# An antibody against the helix and strand face of a DUF6894 protein

A phenylalanine stands out from a helix of the target, a DUF6894 domain-containing protein from Sphingobium sp. EP60837. It shares the site with aliphatic side chains from the helix and neighbouring strands, and with several charged residues. The structures and effects described here are computed predictions, not measurements.

Target sequence: MPNGALCGWRLPIPKFNINIRTQSRISDTVPVHSDDHTALRIELARFVGELLKDHADLIWVDEDWQIDVSDETGLILYVLNITAMKTAATASIP

Starting antibody Fv: VH: EVQLVESGGGLVKPGGSLRLSCAASGYEFIYHRIHWVRQAPGKGLEWIGYILPGFESTHYNEKFKTRFTISVDKAKNSAYLQMNSLRAEDTAVYYCTRGKILSYAFAYWGQGTLVTVSS VL: DIQMTQSPSSLSASVGDRVTITCRASEDISDNLAWYQQKPGKVPKLLIYDASNLQTGVPSRFSGTGSGTDYTLTISSLQPEDVATYFCQQYKGLPFTFGQGTKLEIK

Computed backbone of the complex, before any changes:
Amino acid sequence: MPNGALCGWRLPIPKFNINIRTQSRISDTVPVHSDDHTALRIELARFVGELLKDHADLIWVDEDWQIDVSDETGLILYVLNITAMKTAATASIP
Amino acid sequence: EVQLVESGGGLVKPGGSLRLSCAASGYEFIYHRIHWVRQAPGKGLEWIGYILPGFESTHYNEKFKTRFTISVDKAKNSAYLQMNSLRAEDTAVYYCTRGKILSYAFAYWGQGTLVTVSS
Amino acid sequence: DIQMTQSPSSLSASVGDRVTITCRASEDISDNLAWYQQKPGKVPKLLIYDASNLQTGVPSRFSGTGSGTDYTLTISSLQPEDVATYFCQQYKGLPFTFGQGTKLEIK
């Protein structure tokens, strides 16, 4: 590449949307820029950990959360699901 | 305990600029949105925008988007509101606020910092 | 923008009275509504979130009801320390918006 100082203009950092989908809350979209997919997945996982901590009671009401990453065209690239359920042994306990 | 402390308010002339700071502590700074809200003297509250520090993702009330910029310094656990081209109607107490990650109801407020725009 | 209209603008009531304050949204906000109390010289304090859920540490005399566009904050038995301005806030749509406030005084 003949001119590294102009790489940002010729190769803009890709944009993605982190989509947070729950049944009991506002669906939320967080735009983010990243050129490192591994780093993005790690950051996503850490964010989901904090989400779970902050809303620990809500996962048992919703039972299923989906956090996904899509590109600018809407193509889903990565999905992280969190699922909580009671088994038959405790289905009648509130 | 969660604490938010605003600073940087003061007297500034019309057309001037000012940067407000919000020092955050007592929680994992990068994972919770910080919002800026203002209150003109004797008036109601007005939402300015937020930043999600870990992804540096912002959203602005379109009313302020051309003049106000929200940013963070993750190393200092601090958010900033850069205000440019200030007008008399920007005179207000400015608060930073926070709720739970999926909530836009504001459970935590700083003490506020007063900005006065006057000749 | 979703406009939030509070009524009344001010009211005066006696200790022990039941007080109601209303908030009307310009469109359906699907219970995405919070109520705040702001005492003179103090910062706002969250009372109610999601239209009807009492925030931790808020006295049980405060309650929220309503749906769609019409929401109500009720104080079941007014106390002297409830002198404040009360605001509603919608968070259904961006930008988030607040009512103009209701100033509550004791007779």

Heavy and light chain residues carry the prefixes H: and L:, and target residues have none. Numbering is sequential along each chain, with no antibody scheme applied.

In the starting model, that phenylalanine, Phe47, met all three heavy-chain CDR loops, while the light chain reached Arg25 on a target loop. Each trial was built on, and compared with, the current lead, meaning the best design up to that point.

## CDR-H1 and CDR-H3 along the helix

The first trial changed H:Tyr31 to Glu and H:His32 to Tyr, and predicted binding was much weaker. The tyrosine had hydrogen-bonded to Arg46 and lain against Arg46, Phe47 and Glu50, while the histidine had hydrogen-bonded to Glu50 and touched Asp54. The variant could not be placed reliably. Trading a ring for a carboxylate near Glu50 was plausibly costly, though either change could have been responsible.

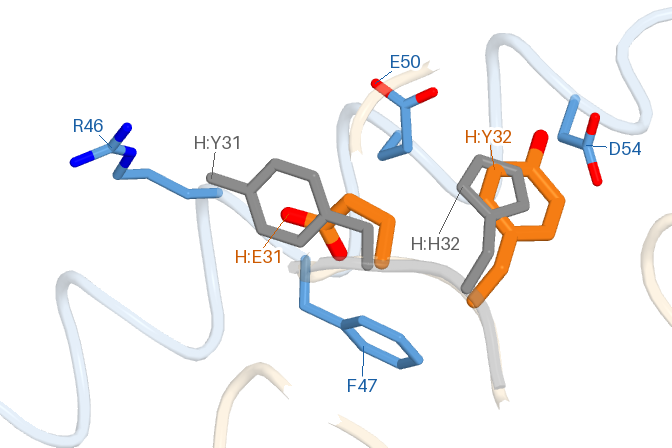
H:Tyr31 to Glu and H:His32 to Tyr, overlaid on the earlier pose near Arg46, Phe47, Glu50 and Asp54, with old side chains gray, new ones orange and target residues blue. Throughout, dashed lines are the polar contacts of just the one model drawn; the text goes by what most predictions agree on, which may be fewer bonds.

Changing H:Ile101 to Pro together with L:Tyr91 to Asp was predicted to be very harmful. The isoleucine had rested against Phe47, Glu50, Leu51 and Asp54, with its backbone hydrogen-bonded to Asp54 and His55. Proline lacks an amide hydrogen and constrains the backbone, which may explain why no dependable pose emerged. L:Tyr91 had no consistent target contact, but burdening it with a charge could have mattered indirectly.

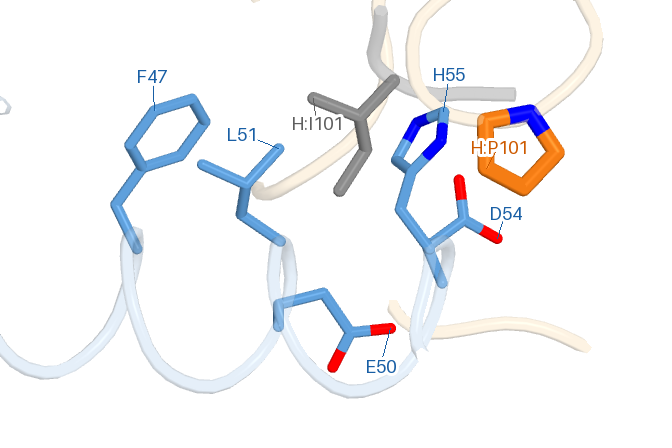
H:Ile101 to Pro, overlaid on the earlier pose beside Phe47, Glu50, Leu51, Asp54 and His55.

With H:Lys100 to Tyr and H:Ile101 to Lys, the design ranked far lower. H:Lys100 had lain against Asp54 and His55, where its positive charge suited the aspartate. The pair of changes moved that charge to a position facing the nonpolar Phe47 and Leu51, probably a poor home for it. The binding mode was again uncertain.

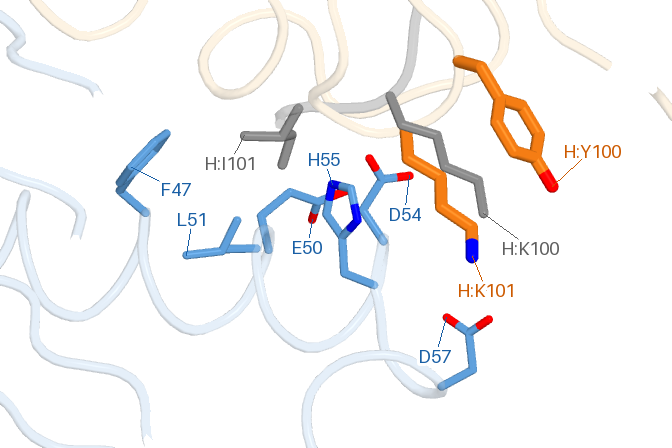
H:Lys100 to Tyr and H:Ile101 to Lys, overlaid on the earlier pose near Phe47, Leu51, Asp54 and His55.

The next trial took H:Glu28 to Phe and H:Tyr31 to Asn. Predicted affinity decreased sharply, and the model settled on no trustworthy arrangement. H:Glu28 had only leaned on Glu50, whereas the tyrosine had spanned Arg46, Phe47 and Glu50. Asparagine seems too small to cover that surface, although the two changes were not separated.

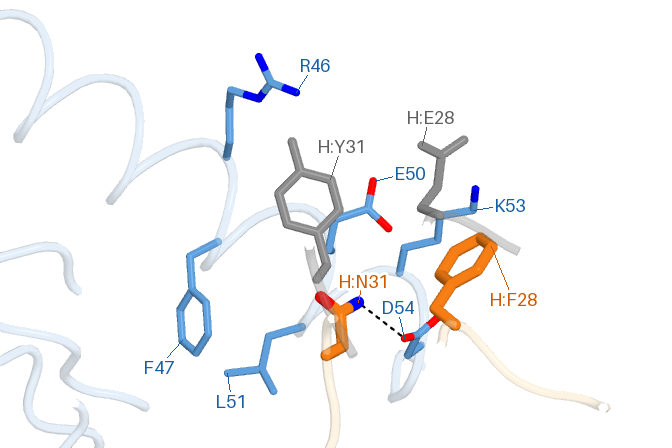
H:Glu28 to Phe and H:Tyr31 to Asn, with Arg46, Phe47, Glu50 and Asp54.

For H:Ile30 to Tyr with H:Arg98 to His, predicted binding was improved, and this became the current lead. The isoleucine had made no lasting contact, and its replacement just grazed Glu43. Position 98 gave up a marginal contact with Asp54. Next door, H:Tyr31 now also lay against Glu43, so the benefit may have come from a small resettling of CDR-H1.

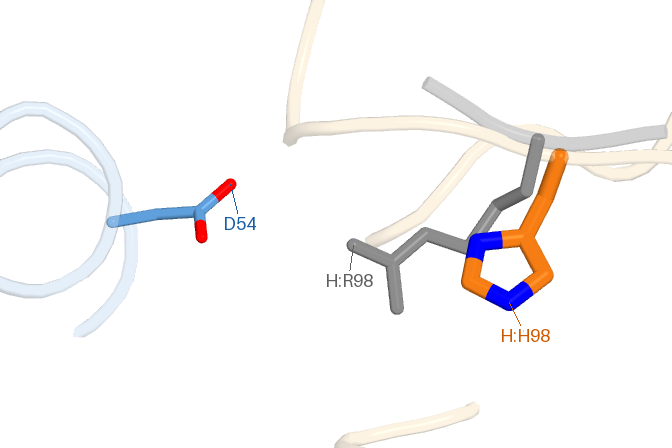
H:Arg98 to His, with the target's Asp54.

## Around the rim of the site

Predicted binding was greatly reduced by H:Ser57 to Glu with L:Asp31 to Ser. H:Ser57 had brushed Val30 and Pro31 on a target strand, and the longer glutamate pressed against Pro31. Elsewhere, H:Phe55 lost Phe47 and H:Tyr31 lost its packing against Glu43, as though the heavy chain had been nudged out of place. Light-chain position 31 had no regular contact in either form.

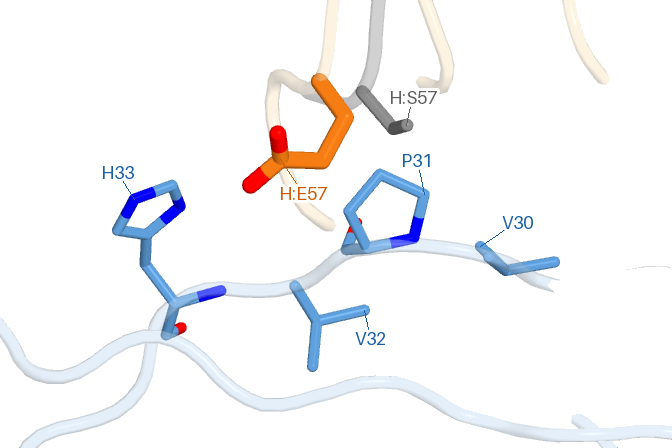
H:Ser57 to Glu, beside Val30, Pro31, Val32 and His33.

Pairing H:Tyr31 to Phe with L:Asp50 to Gln gave weaker predicted binding. The ring stayed against Arg46, Phe47 and Glu50, but without the hydroxyl it no longer hydrogen-bonded to or packed against Glu43. L:Gln50 lay closer against Arg25 than the aspartate had, yet offered it no opposite charge. Either loss could account for the decline.

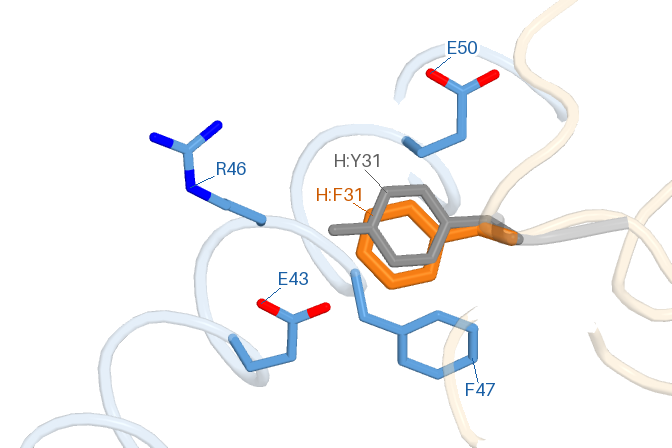
H:Tyr31 to Phe, with Glu43, Arg46, Phe47 and Glu50.

On its own, H:Tyr30 to Asn was predicted to be helpful, and the variant took over as the current lead, keeping H:His98. Both side chains merely skimmed Glu43, so the contacts do not explain the gain. Evidently the model did not need a ring here.

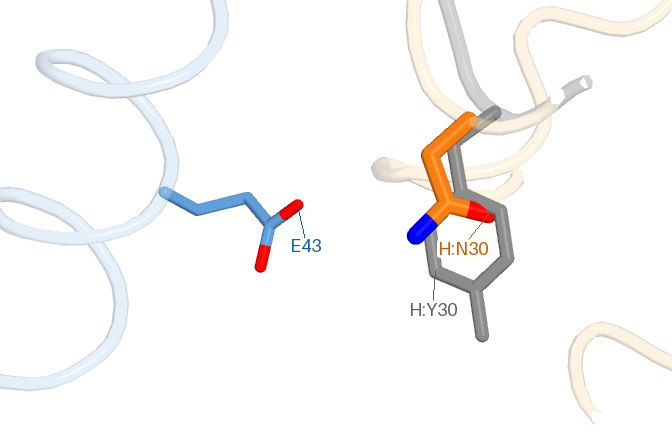
H:Tyr30 to Asn, next to Glu43.

Changing H:Ala107 to Ile left predicted binding essentially unchanged. Neither residue engaged the target from this spot at the base of CDR-H3, so the extra bulk apparently had nothing to add. The alanine was kept.

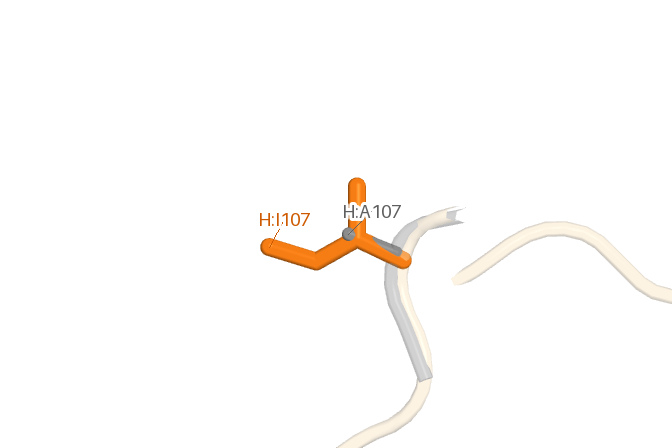
H:Ala107 to Ile, with no target residue near enough to be drawn.

## CDR-H2 between helix and strand

The combination of H:Gly54 to Asn and H:His59 to Tyr was predicted to be harmless, but brought no advantage and was not carried forward. The glycine had hardly reached Glu43, whereas the asparagine packed against it and made a hydrogen bond, and H:Leu52 picked up Phe47. However, position 59 lost its contact with Pro31, and H:Tyr31 lost its packing against Glu43. The gains and losses may simply have cancelled.

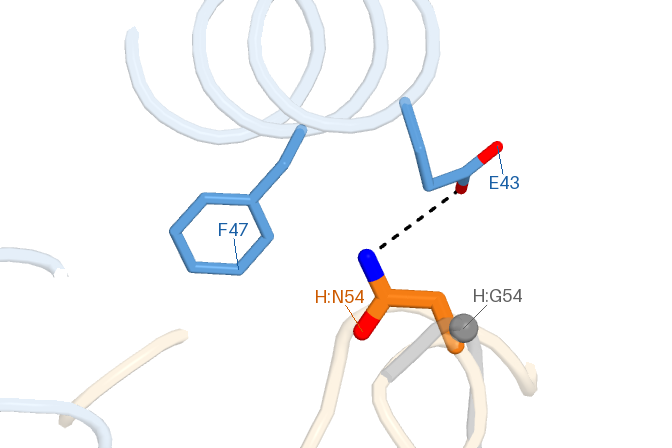
H:Gly54 to Asn, with Glu43 and Phe47.

When H:Phe55 went to Ser and H:Ser57 to Arg, predicted affinity decreased steeply. The phenylalanine had nestled among Ile18, Val32, Leu40, Glu43 and Phe47, and H:Ser57 in the current lead hydrogen-bonded to the backbone of Pro31. No convincing pose remained. A serine would leave that largely hydrophobic patch uncovered, and an arginine might crowd the strand.

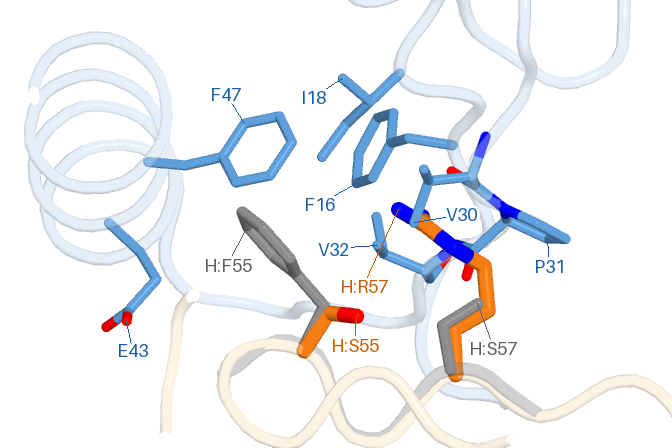
H:Phe55 to Ser and H:Ser57 to Arg, overlaid on the earlier pose near Ile18, Pro31, Val32, Glu43 and Phe47.

The single change of H:Ser57 to Trp ranked much lower. The indole spread over Thr29, Val30 and Pro31, but the hydrogen bond to the Pro31 backbone was gone. Together with the glutamate and arginine trials, this suggested that a small polar residue fits here better than a large one, even one that touches more of the target.

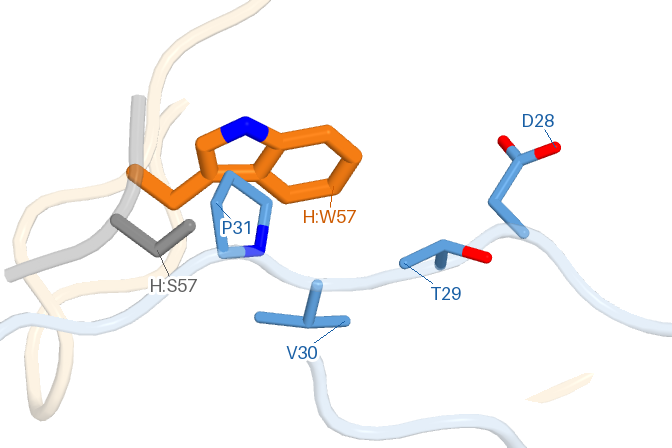
H:Ser57 to Trp, against Asp28, Thr29, Val30 and Pro31.

## The charged edge at Arg25 and Asp28

Predicted binding was stronger with L:Asp31 to Ser and L:Leu94 to Ala, and both entered the current lead. The serine came lightly into contact with Arg25, which the aspartate had not held, while position 94 stayed clear of the target. So small a difference does not readily explain the gain or show which change produced it. It did suggest that H:Glu57 had been the problem when L:Ser31 first appeared.

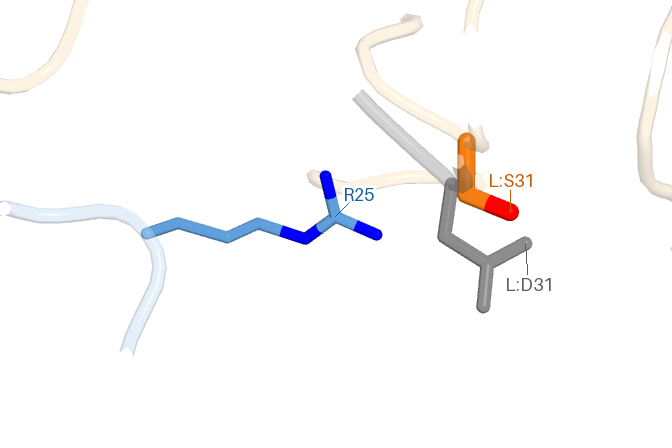
L:Asp31 to Ser, near Arg25.

A trial of H:Tyr31 to Lys with L:Ser30 to Trp was predicted to be severely harmful. The tyrosine had hydrogen-bonded to Glu43 and covered the helix from there to Glu50, and L:Ser30 had made a backbone hydrogen bond with Arg25. The variant's placement was unreliable. Lysine could complement the glutamates, but it lacks a flat ring and would sit near Arg46. The tryptophan may also have disturbed the light-chain loop.

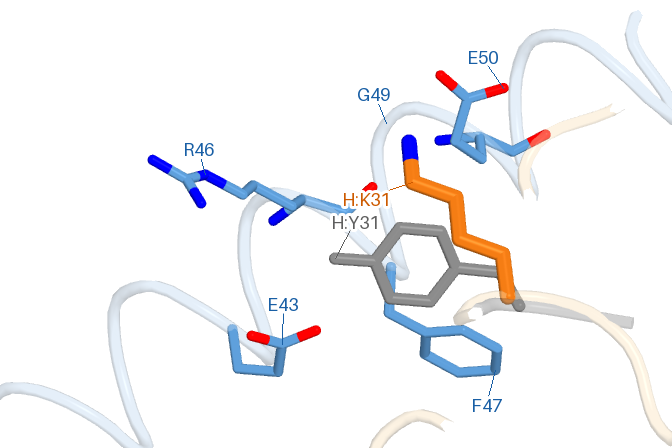
H:Tyr31 to Lys, overlaid on the earlier pose beside Glu43, Arg46, Phe47 and Glu50.

With H:Arg33 to Lys alone, predicted binding was reduced. The salt bridge to Asp28 survived, but H:Lys100 lost a hydrogen bond to the backbone of Asp54. Charge alone therefore seemed insufficient, and arginine's broader, planar end group may hold the loops in better register.

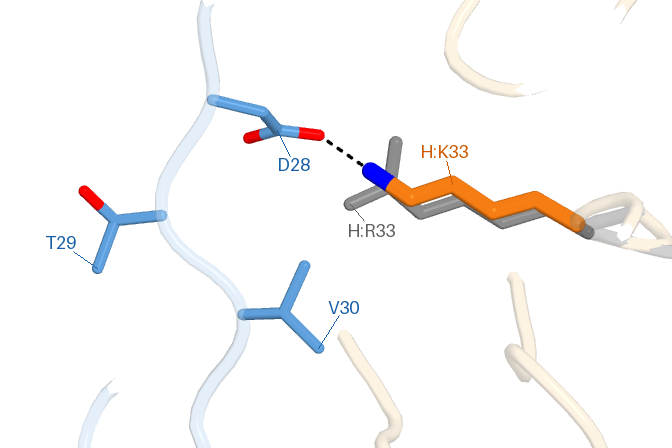
H:Arg33 to Lys, with Asp28, Thr29 and Val30.

## What the target wants

The best design carried H:Asn30, H:His98, L:Ser31 and L:Ala94. It ranked far higher than the start, and its interface was modelled with confidence.

Final sequence: VH: EVQLVESGGGLVKPGGSLRLSCAASGYEFNYHRIHWVRQAPGKGLEWIGYILPGFESTHYNEKFKTRFTISVDKAKNSAYLQMNSLRAEDTAVYYCTHGKILSYAFAYWGQGTLVTVSS VL: DIQMTQSPSSLSASVGDRVTITCRASEDISSNLAWYQQKPGKVPKLLIYDASNLQTGVPSRFSGTGSGTDYTLTISSLQPEDVATYFCQQYKGAPFTFGQGTKLEIK

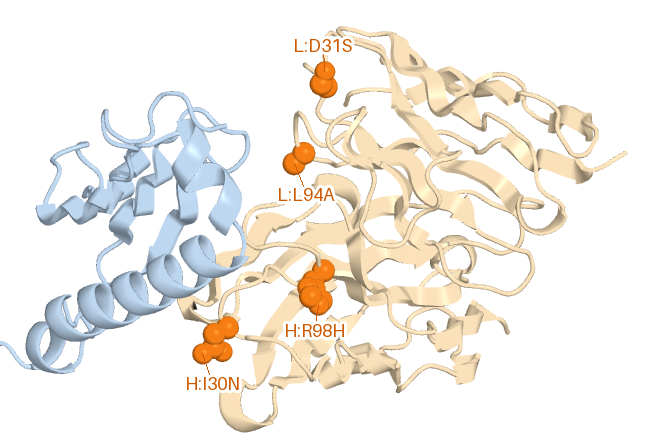
The final complex, with the target pale blue, the binder pale orange and side chains that differ from the start as orange spheres.

The predictions favor a hydrophobic core around Phe47: H:Phe55 reaching Ile18, Val32 and Leu40, H:Ile101 against Leu51, and H:Leu102 against Ile20 and Ile26. Along the helix they favor H:Tyr31, with its ring on Arg46, Phe47 and Glu50 and its hydroxyl on Glu43. Every replacement of H:Tyr31, H:Phe55 or H:Ile101 ranked lower, though always alongside a second change, and H:Leu102 was never varied.

Around this core, the models favor closely fitted polar partners. H:Arg33 and H:Tyr104 meet Asp28, a small H:Ser57 meets the Pro31 backbone, and H:Lys100 and the H:Ile101 backbone hold the helix end at Asp54 and His55. The L:Ser30 backbone, L:Asn32 and the acidic L:Asp50 surround Arg25.

The predictions argue against bulk at heavy-chain position 57, lysine at 33, and small or charged residues or proline in the core. The gains all came from peripheral positions with little direct contact, so the favored approach is to preserve the core and adjust the residues around it.